Mutating a minibinder against a bacterial C_GCAxxG_C_C family protein

A methionine offers its flexible, greasy side chain from a helix of the target, a bacterial C_GCAxxG_C_C family protein. Lysines and an arginine lend positive charge to the surrounding site. All structures and binding outcomes here are computational estimates, and none has been measured.

Target sequence, possibly one domain of the protein: MGKADSAVSLFKKGLNCAQSLLLVYGTELGMDNETALRIATAFGSGMGKMGETCGAVTGAFMIIGLRHGTAHSKDRRSKSRTYELVERFVEKFKARNNTIVCRELVGADMGTPGVGRIIMQKCPKYVHDSAELIEEILEIQAGETVSGQEQLHVPVKGHK

Starting 88-residue minibinder: MPKFYDDDFEPSDILEALRKYLVEFGHLDGEFMREILREFVRNSRRQGVSAEEIRRQLEDFYADERENNPDAEELRRAIEEVLRERDQ

A model of the two together, with the target as the first chain:
């Protein structure tokens, strides 16, 4: 069972898109389950049910940040790399889905009667697409980061 | 008929997902509720759950949801229809 399929399964169990992705991918990067679920709650239904940026997209941003981000204000290289990866993710997500905005992906405002059906019909695809793109980004960097401390075996883009 | 859940989904997870959608979105149409409930029944049968136990679980689910759920009447009708379709 692939991780992308696991994320879709979690979504179908009633977690939001961001929770589903963080629970699968964020926890492998050291985030505990409770923290992943609590932080990601805010991003459901396009950020607090506003229909804005899709939780499958913001979930990916948080995962990219966990892998490539920095806690040090002077680490410009890590910050720049993180932004580059976010832009790359968005470019690829839009190539598949045209937009990153929840109400546009769904084709309805979150308060529209019957929107739950549309979400169940369409959003599994968006979660799956996001999971695949996360794996692509992490795999490019993960091959260099699996040994973590060695960072020198293969180009490790996350710390440049 | 399109499926939202694979045959190996736990029936209790299907009901919990329905509960979350009722709470979060409201205004669920009755056909959507029936589709989800049919998948609950189908997956329960695949696990060997008796017809009587399926009825009891759906009745308990409705009892839990009726007090504060604006879709409660639609849910009740959906449950009744799904149970009727199953019975001979």
């Amino acid at each position: 069972m692939g991780k992308a399929d696991s994320a879709v399964s979690l979504f179908k169990k009633g977690l939001n898109c961001a929770q589903s992705l963080l629970l699968v991918y964020g926890t492998e990067l050291g985030m505990d389950n409770e923290t992943a679920l609590r932080i990601a709650t805010a991003f459901g239904s396009g950020m607090g049910k506003m229909g804005e940026t899709c939780g499958a997209v913001t979930g990916a941003f948080m995962i990219i940040g966990l892998r490539h981000g920095t806690a040090h204000s002077k680490d410009r290289r890590s910050k720049s790399r993180t932004y580059e990866l976010v832009e790359r993710f968005v470019e690829k997500f839009k190539a598949r889905n045209n937009t990153i905005v929840c109400r546009e992906l769904v084709g309805a405002d979150m308060g529209t009667p019957g929107v739950g059906r549309i979400i169940m019909q369409k959003c599994p695809k968006y979660v799956h697409d996001s999971a695949e793109l996360i794996e692509e980004i992490l795999e490019i960097q993960a091959g260099e980061t699996v040994s973590g401390q060695e960072q020198l075996h293969v180009p490790v883009k996350g710390h440049k | 008929m399109p499926k939202f859940y694979d045959d190996d989904f736990e029936p209790s997870d299907i009901l919990e997902a329905l509960r979350k959608y009722l709470v979060e979105f409201g205004h669920l149409d009755g056909e959507f509720m029936r589709e989800i409930l049919r998948e609950f029944v189908r997956n329960s049968r695949r696990q060997g759950v008796s017809a009587e136990e399926i009825r009891r679980q759906l009745e308990d689910f409705y009892a839990d949801e009726r007090e504060n759920n604006p879709d409660a009447e639609e849910l009740r009708r959906a449950i009744e229809e799904v149970l009727r379709e199953r019975d001979q």

Round 1. Once Tyr5Thr is in the sequence, predicted affinity is far lower. In the starting binder, loop residue Tyr5 hydrogen-bonds to the backbone of target Lys12 and rests against Lys12 and Met120. Threonine is probably too short to do the same, and the variant has no reliable pose. The starting design remains the current lead.

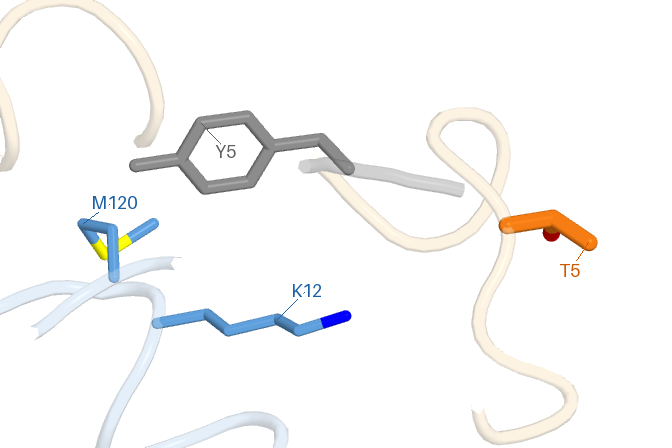
Tyr5Thr laid onto the earlier pose near Lys12 and Met120, with the old side chain gray, the new one orange and target residues blue. Here and below, any dashes link polar atoms that lie close in one sampled model; a bond that most other predictions lack is treated as absent in the text.

Round 2. The computed verdict on Phe32Asp is greatly reduced binding. Phe32, on the binder's second helix, covers target Gly116, Arg117 and Met120. Aspartate might seem a partner for the arginine, but no convincing complex forms, perhaps because this patch needs nonpolar cover. Phe32 stays.

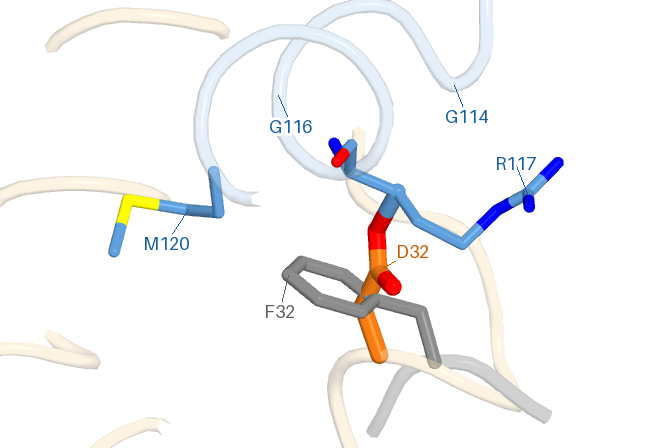
Phe32Asp with target Gly116, Arg117 and Met120.

Round 3. The Phe9His change seems to hurt predicted binding badly. Binder loop residue Phe9 lies against target Ser9, Lys12 and Lys13, while the histidine variant cannot be placed with confidence. A smaller, more polar ring may be a poor match for the lysines' hydrocarbon stems. The mutation is dropped.

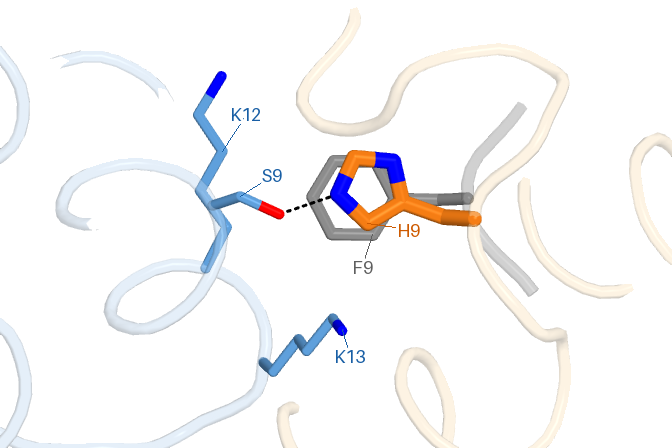
Phe9His with target Ser9, Lys12 and Lys13.

Round 4. After Lys20Ile, modelled affinity is about the same. Either side chain, on the binder's first helix, touches target Gly14, so the charge looks dispensable. Binder Tyr21 gains contact with Gly14, while Tyr5, Phe9 and Phe25 slip off target Met120, Ser9 and Lys49 respectively. The current lead stands.

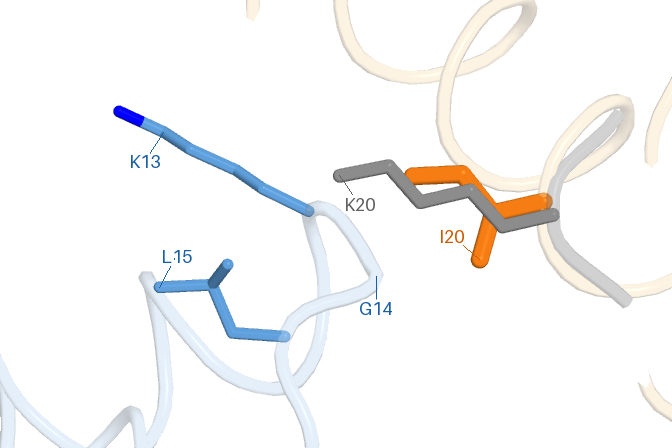
Lys20Ile with target Lys13, Gly14 and Leu15.

Round 5. Glu35Asp: a better binder, by prediction. Both acids form a salt bridge from the binder's second helix to target Arg117, so the contacts alone do not explain the gain. The shorter aspartate may give up less freedom of movement on pairing. This variant becomes the current lead.

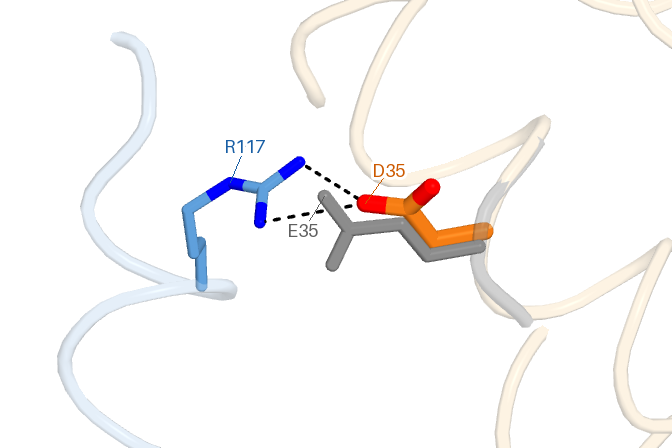
Glu35Asp with target Arg117.

Round 6. Looked at Tyr5Lys today. Predicted call: sharply reduces binding. Tyrosine's hold on target Lys12 and Met120 gives way to an uncertain pose. Lysine has length but lacks the ring and hydroxyl, and its charge may be unwelcome beside Lys12. Tyr5 is kept.

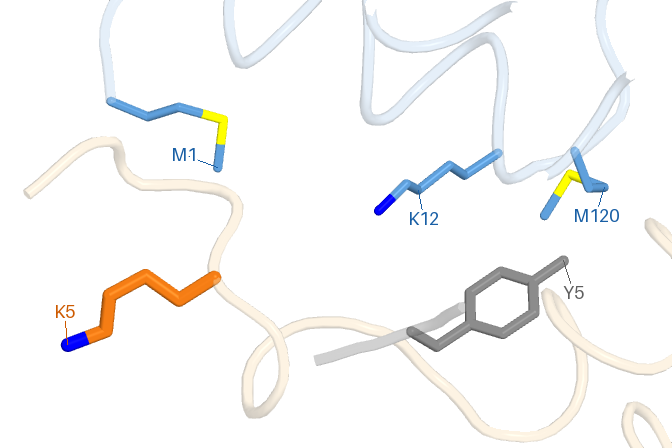
Tyr5Lys laid onto the earlier pose near target Lys12 and Met120.

Round 7. Once Phe25Leu is in place, expected affinity falls steeply. Phe25, on the binder's first helix, fits against target Lys49, Val115, Gly116 and Ile119. With leucine there is no dependable pose, which suggests that filling this spot takes a broad, flat ring as well as hydrophobicity. Phe25 stays.

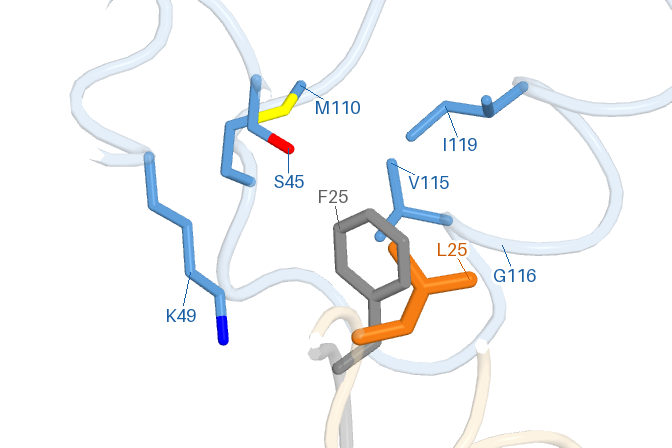
Phe25Leu laid onto the earlier pose near target Lys49, Val115, Gly116 and Ile119.

Round 8. The modelled verdict on Tyr21Trp is essentially unchanged binding. Tyrosine and tryptophan both lean on target Met120 from the binder's first helix. The larger ring apparently fits but finds no new partner, and it is not adopted.

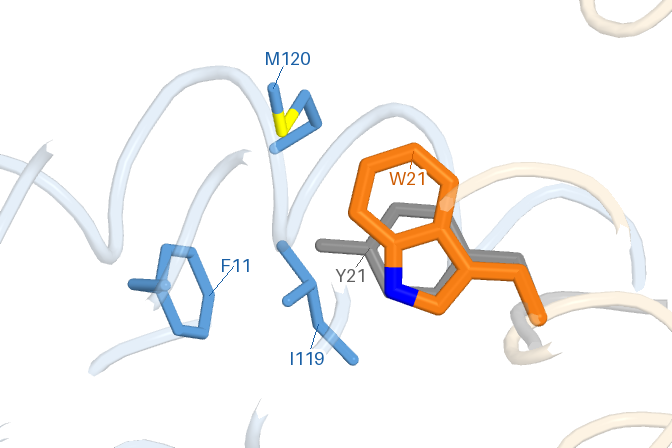
Tyr21Trp with target Phe11, Ile119 and Met120.

Round 9. The Phe4Tyr/Phe32Met change seems to do heavy damage to predicted binding. In the current lead, loop residue Phe4 hydrogen-bonds through its backbone to target Lys12 and touches Met120, while Phe32 covers Gly116, Arg117 and Met120. The double mutant has no trustworthy pose. The added hydroxyl, the lost ring or both could be responsible, and neither mutation is kept.

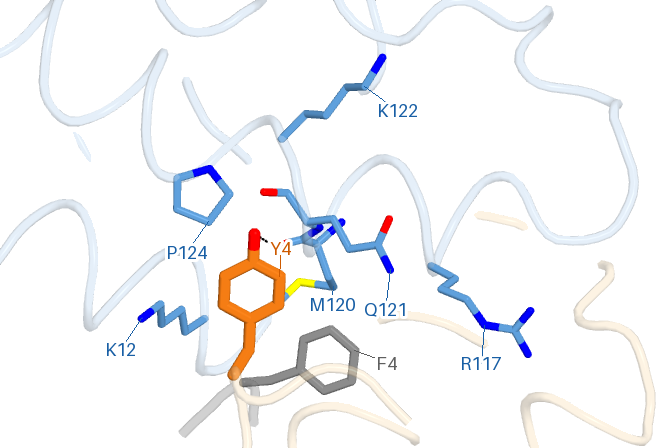
Phe4Tyr with target Lys12, Arg117, Met120 and Gln121.

Round 10. After Tyr5Phe/Asp35Glu, computed affinity is lower. Phe5 still meets target Lys12 and Met120 but cannot make the hydrogen bond. Glu35 retains the bridge to target Arg117, and binder Phe4 picks up target Gln121. Since round 5 already favors aspartate over glutamate, the decline cannot be pinned on the missing hydroxyl. The current lead holds.

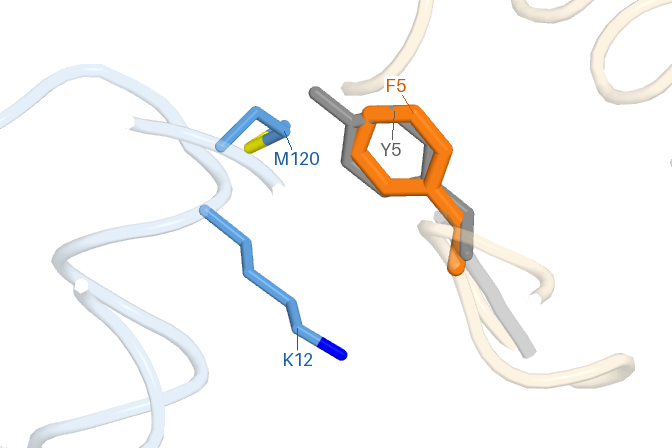
Tyr5Phe with target Lys12 and Met120.

Round 11. Phe9Leu: a much worse binder in the model. Where phenylalanine spans target Ser9, Lys12 and Lys13, leucine reaches only Lys13, and binder Tyr5 loses Met120 as well. The ring may help seat the whole loop, so Phe9 remains.

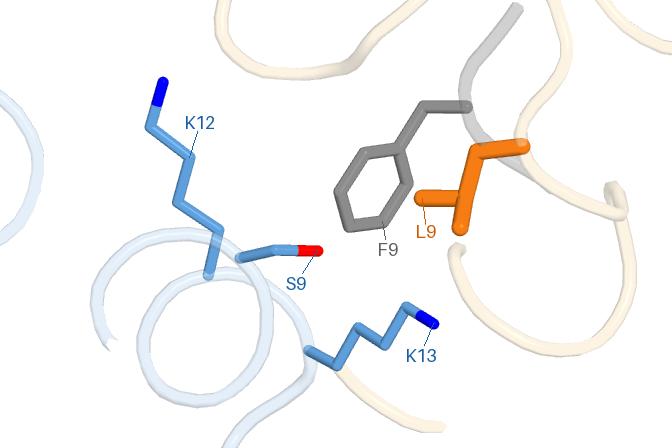
Phe9Leu with target Ser9, Lys12 and Lys13.

Round 12. Looked at Tyr5Trp today. Predicted call: greatly reduces binding. Tryptophan keeps target Met120 but gives up both the hydrogen bond and the packing with Lys12. Binder Phe4 now leans on Lys12 and Asp6 forms a salt bridge with it, while Ala17 leaves target Lys13. The bulkier ring appears to rearrange the loop unhelpfully, and it is discarded.

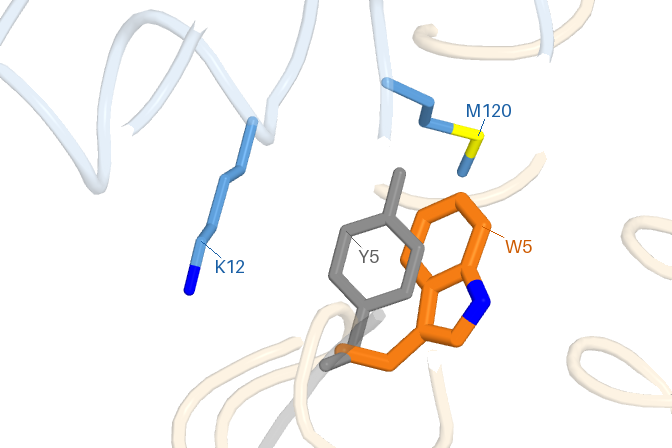
Tyr5Trp with target Lys12 and Met120.

Round 13. Once Phe9Thr is in the sequence, predicted affinity is lower. Threonine holds none of the ring's contacts with target Ser9, Lys12 and Lys13, though binder Tyr21 gains a hydrogen bond to the backbone of target Phe11. The contacts do not clearly explain why this costs less than leucine or histidine. Phe9 is retained.

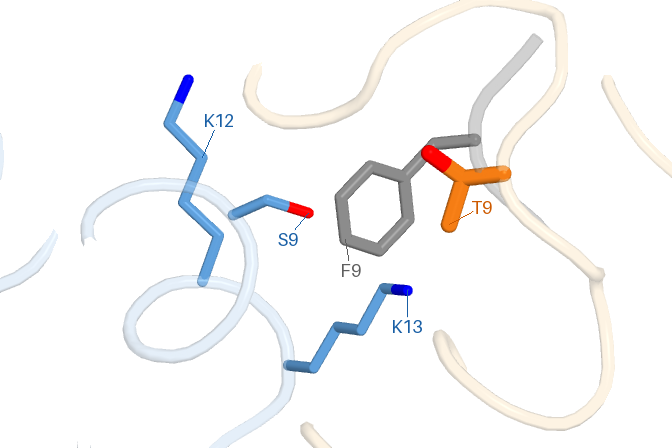
Phe9Thr with target Ser9, Lys12 and Lys13.

Round 14. The computed verdict on Leu37Ile is roughly unchanged binding. Neither side chain at this position on the binder's second helix makes lasting contact with the target, which probably explains the indifference. Leu37 stays.

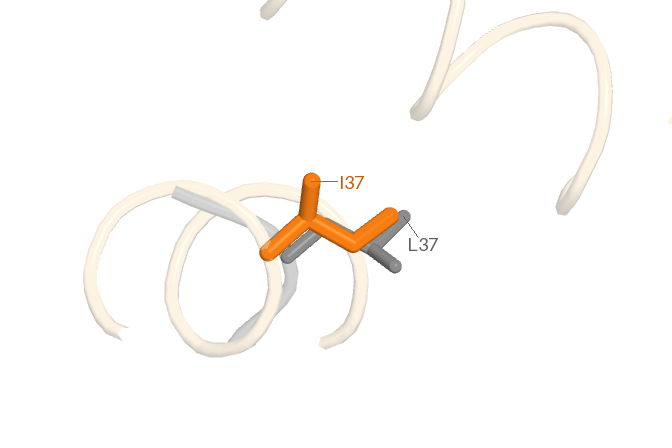
Leu37Ile, with no target residue near enough to draw.

Round 15. The Ala17Gly/Tyr21Leu change seems to help predicted binding. On the binder's first helix, Ala17 touches target Lys13, whereas Gly17 only grazes Lys12, Lys13 and Gly14. Leu21 keeps tyrosine's contact with target Met120 and adds Gly116. Binder Lys20 gains a hydrogen bond to the backbone of target Gly14, Glu24 settles against target Lys49 and His27 against target Pro113, but the Asp35 salt bridge is lost. Smaller side chains may let the helix sit closer, though neither mutation can be credited alone. Both enter the current lead.

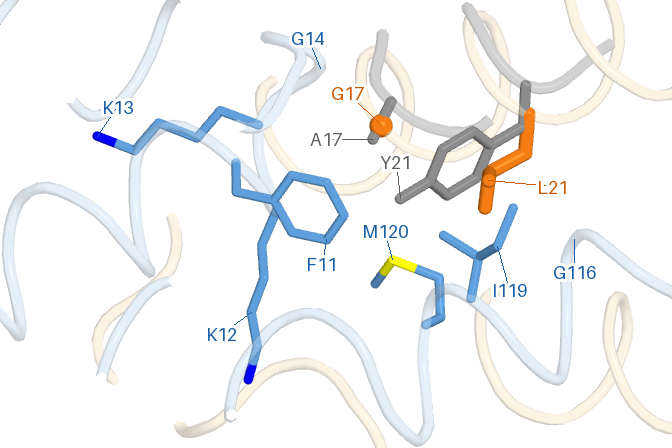
Ala17Gly/Tyr21Leu with target Lys12, Lys13, Gly14, Gly116 and Met120.

Round 16. After Lys20Gly, modelled affinity is higher. Lys20 touches target Gly14 and hydrogen-bonds to the backbones of Gly14 and Leu15, while glycine merely brushes Gly14. Binder Asp35 regains target Arg117, but Tyr5 loses packing with Met120, Glu24 with Lys49 and His27 with Pro113. These contacts do not readily explain the gain. Since isoleucine made little difference on the earlier design, relief of crowding is a likelier reason than loss of charge. Gly20 is carried forward.

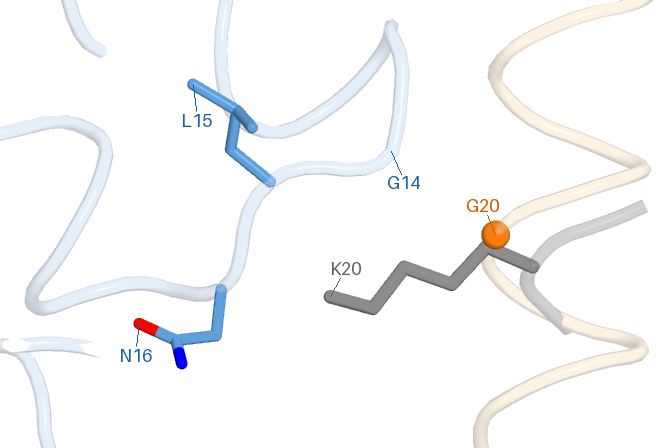
Lys20Gly with target Gly14, Leu15 and Asn16.

The best design overall is Ala17Gly/Lys20Gly/Tyr21Leu/Glu35Asp, predicted to bind far better than the start and with a confidently modelled interface.

Its sequence: MPKFYDDDFEPSDILEGLRGLLVEFGHLDGEFMRDILREFVRNSRRQGVSAEEIRRQLEDFYADERENNPDAEELRRAIEEVLRERDQ

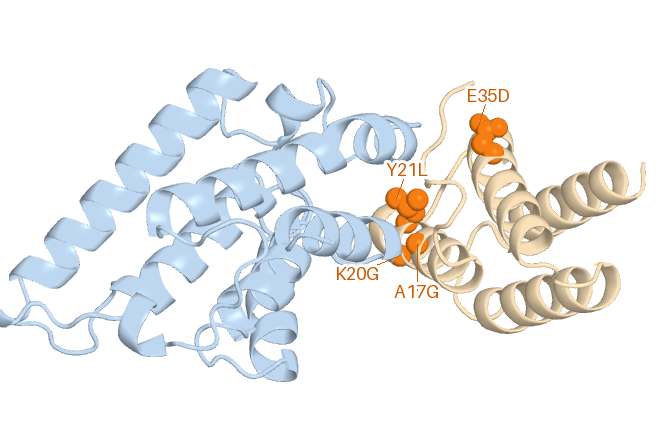
The whole final complex, with the target pale blue, the binder pale orange and side chains that differ from the start as orange spheres.

The predictions favor a binder that lays aromatic rings on this target's nonpolar surfaces and the stems of its basic residues. In the loop, that means Tyr5 hydrogen-bonding to the backbone of target Lys12 and Phe9 spanning target Ser9, Lys12 and Lys13. On the helices, it means Phe25 against target Lys49, Val115, Gly116 and Ile119, and Phe32 over Gly116, Arg117 and Met120. Binder Phe4 and Leu21 also cover Met120, though position 21 accepts varied hydrophobic shapes.

Acids supply polar links. Aspartate is preferred to glutamate at binder position 35, opposite target Arg117. Binder Asp13 pairs with target Lys13, and Glu24 hydrogen-bonds to target Ser45 and, through its backbone, Lys49, although neither acid is varied here. Facing target Lys13 and Gly14, the predictions favor minimal bulk: glycine at binder position 20, and Gly17, tested only alongside Leu21, whose backbone hydrogen-bonds to that of Lys13 in the best design.

The changes to avoid, by these predictions, are threonine, lysine or tryptophan at binder position 5, histidine, leucine or threonine at 9, leucine at 25, aspartate at 32, and the pairing of Tyr4 with Met32.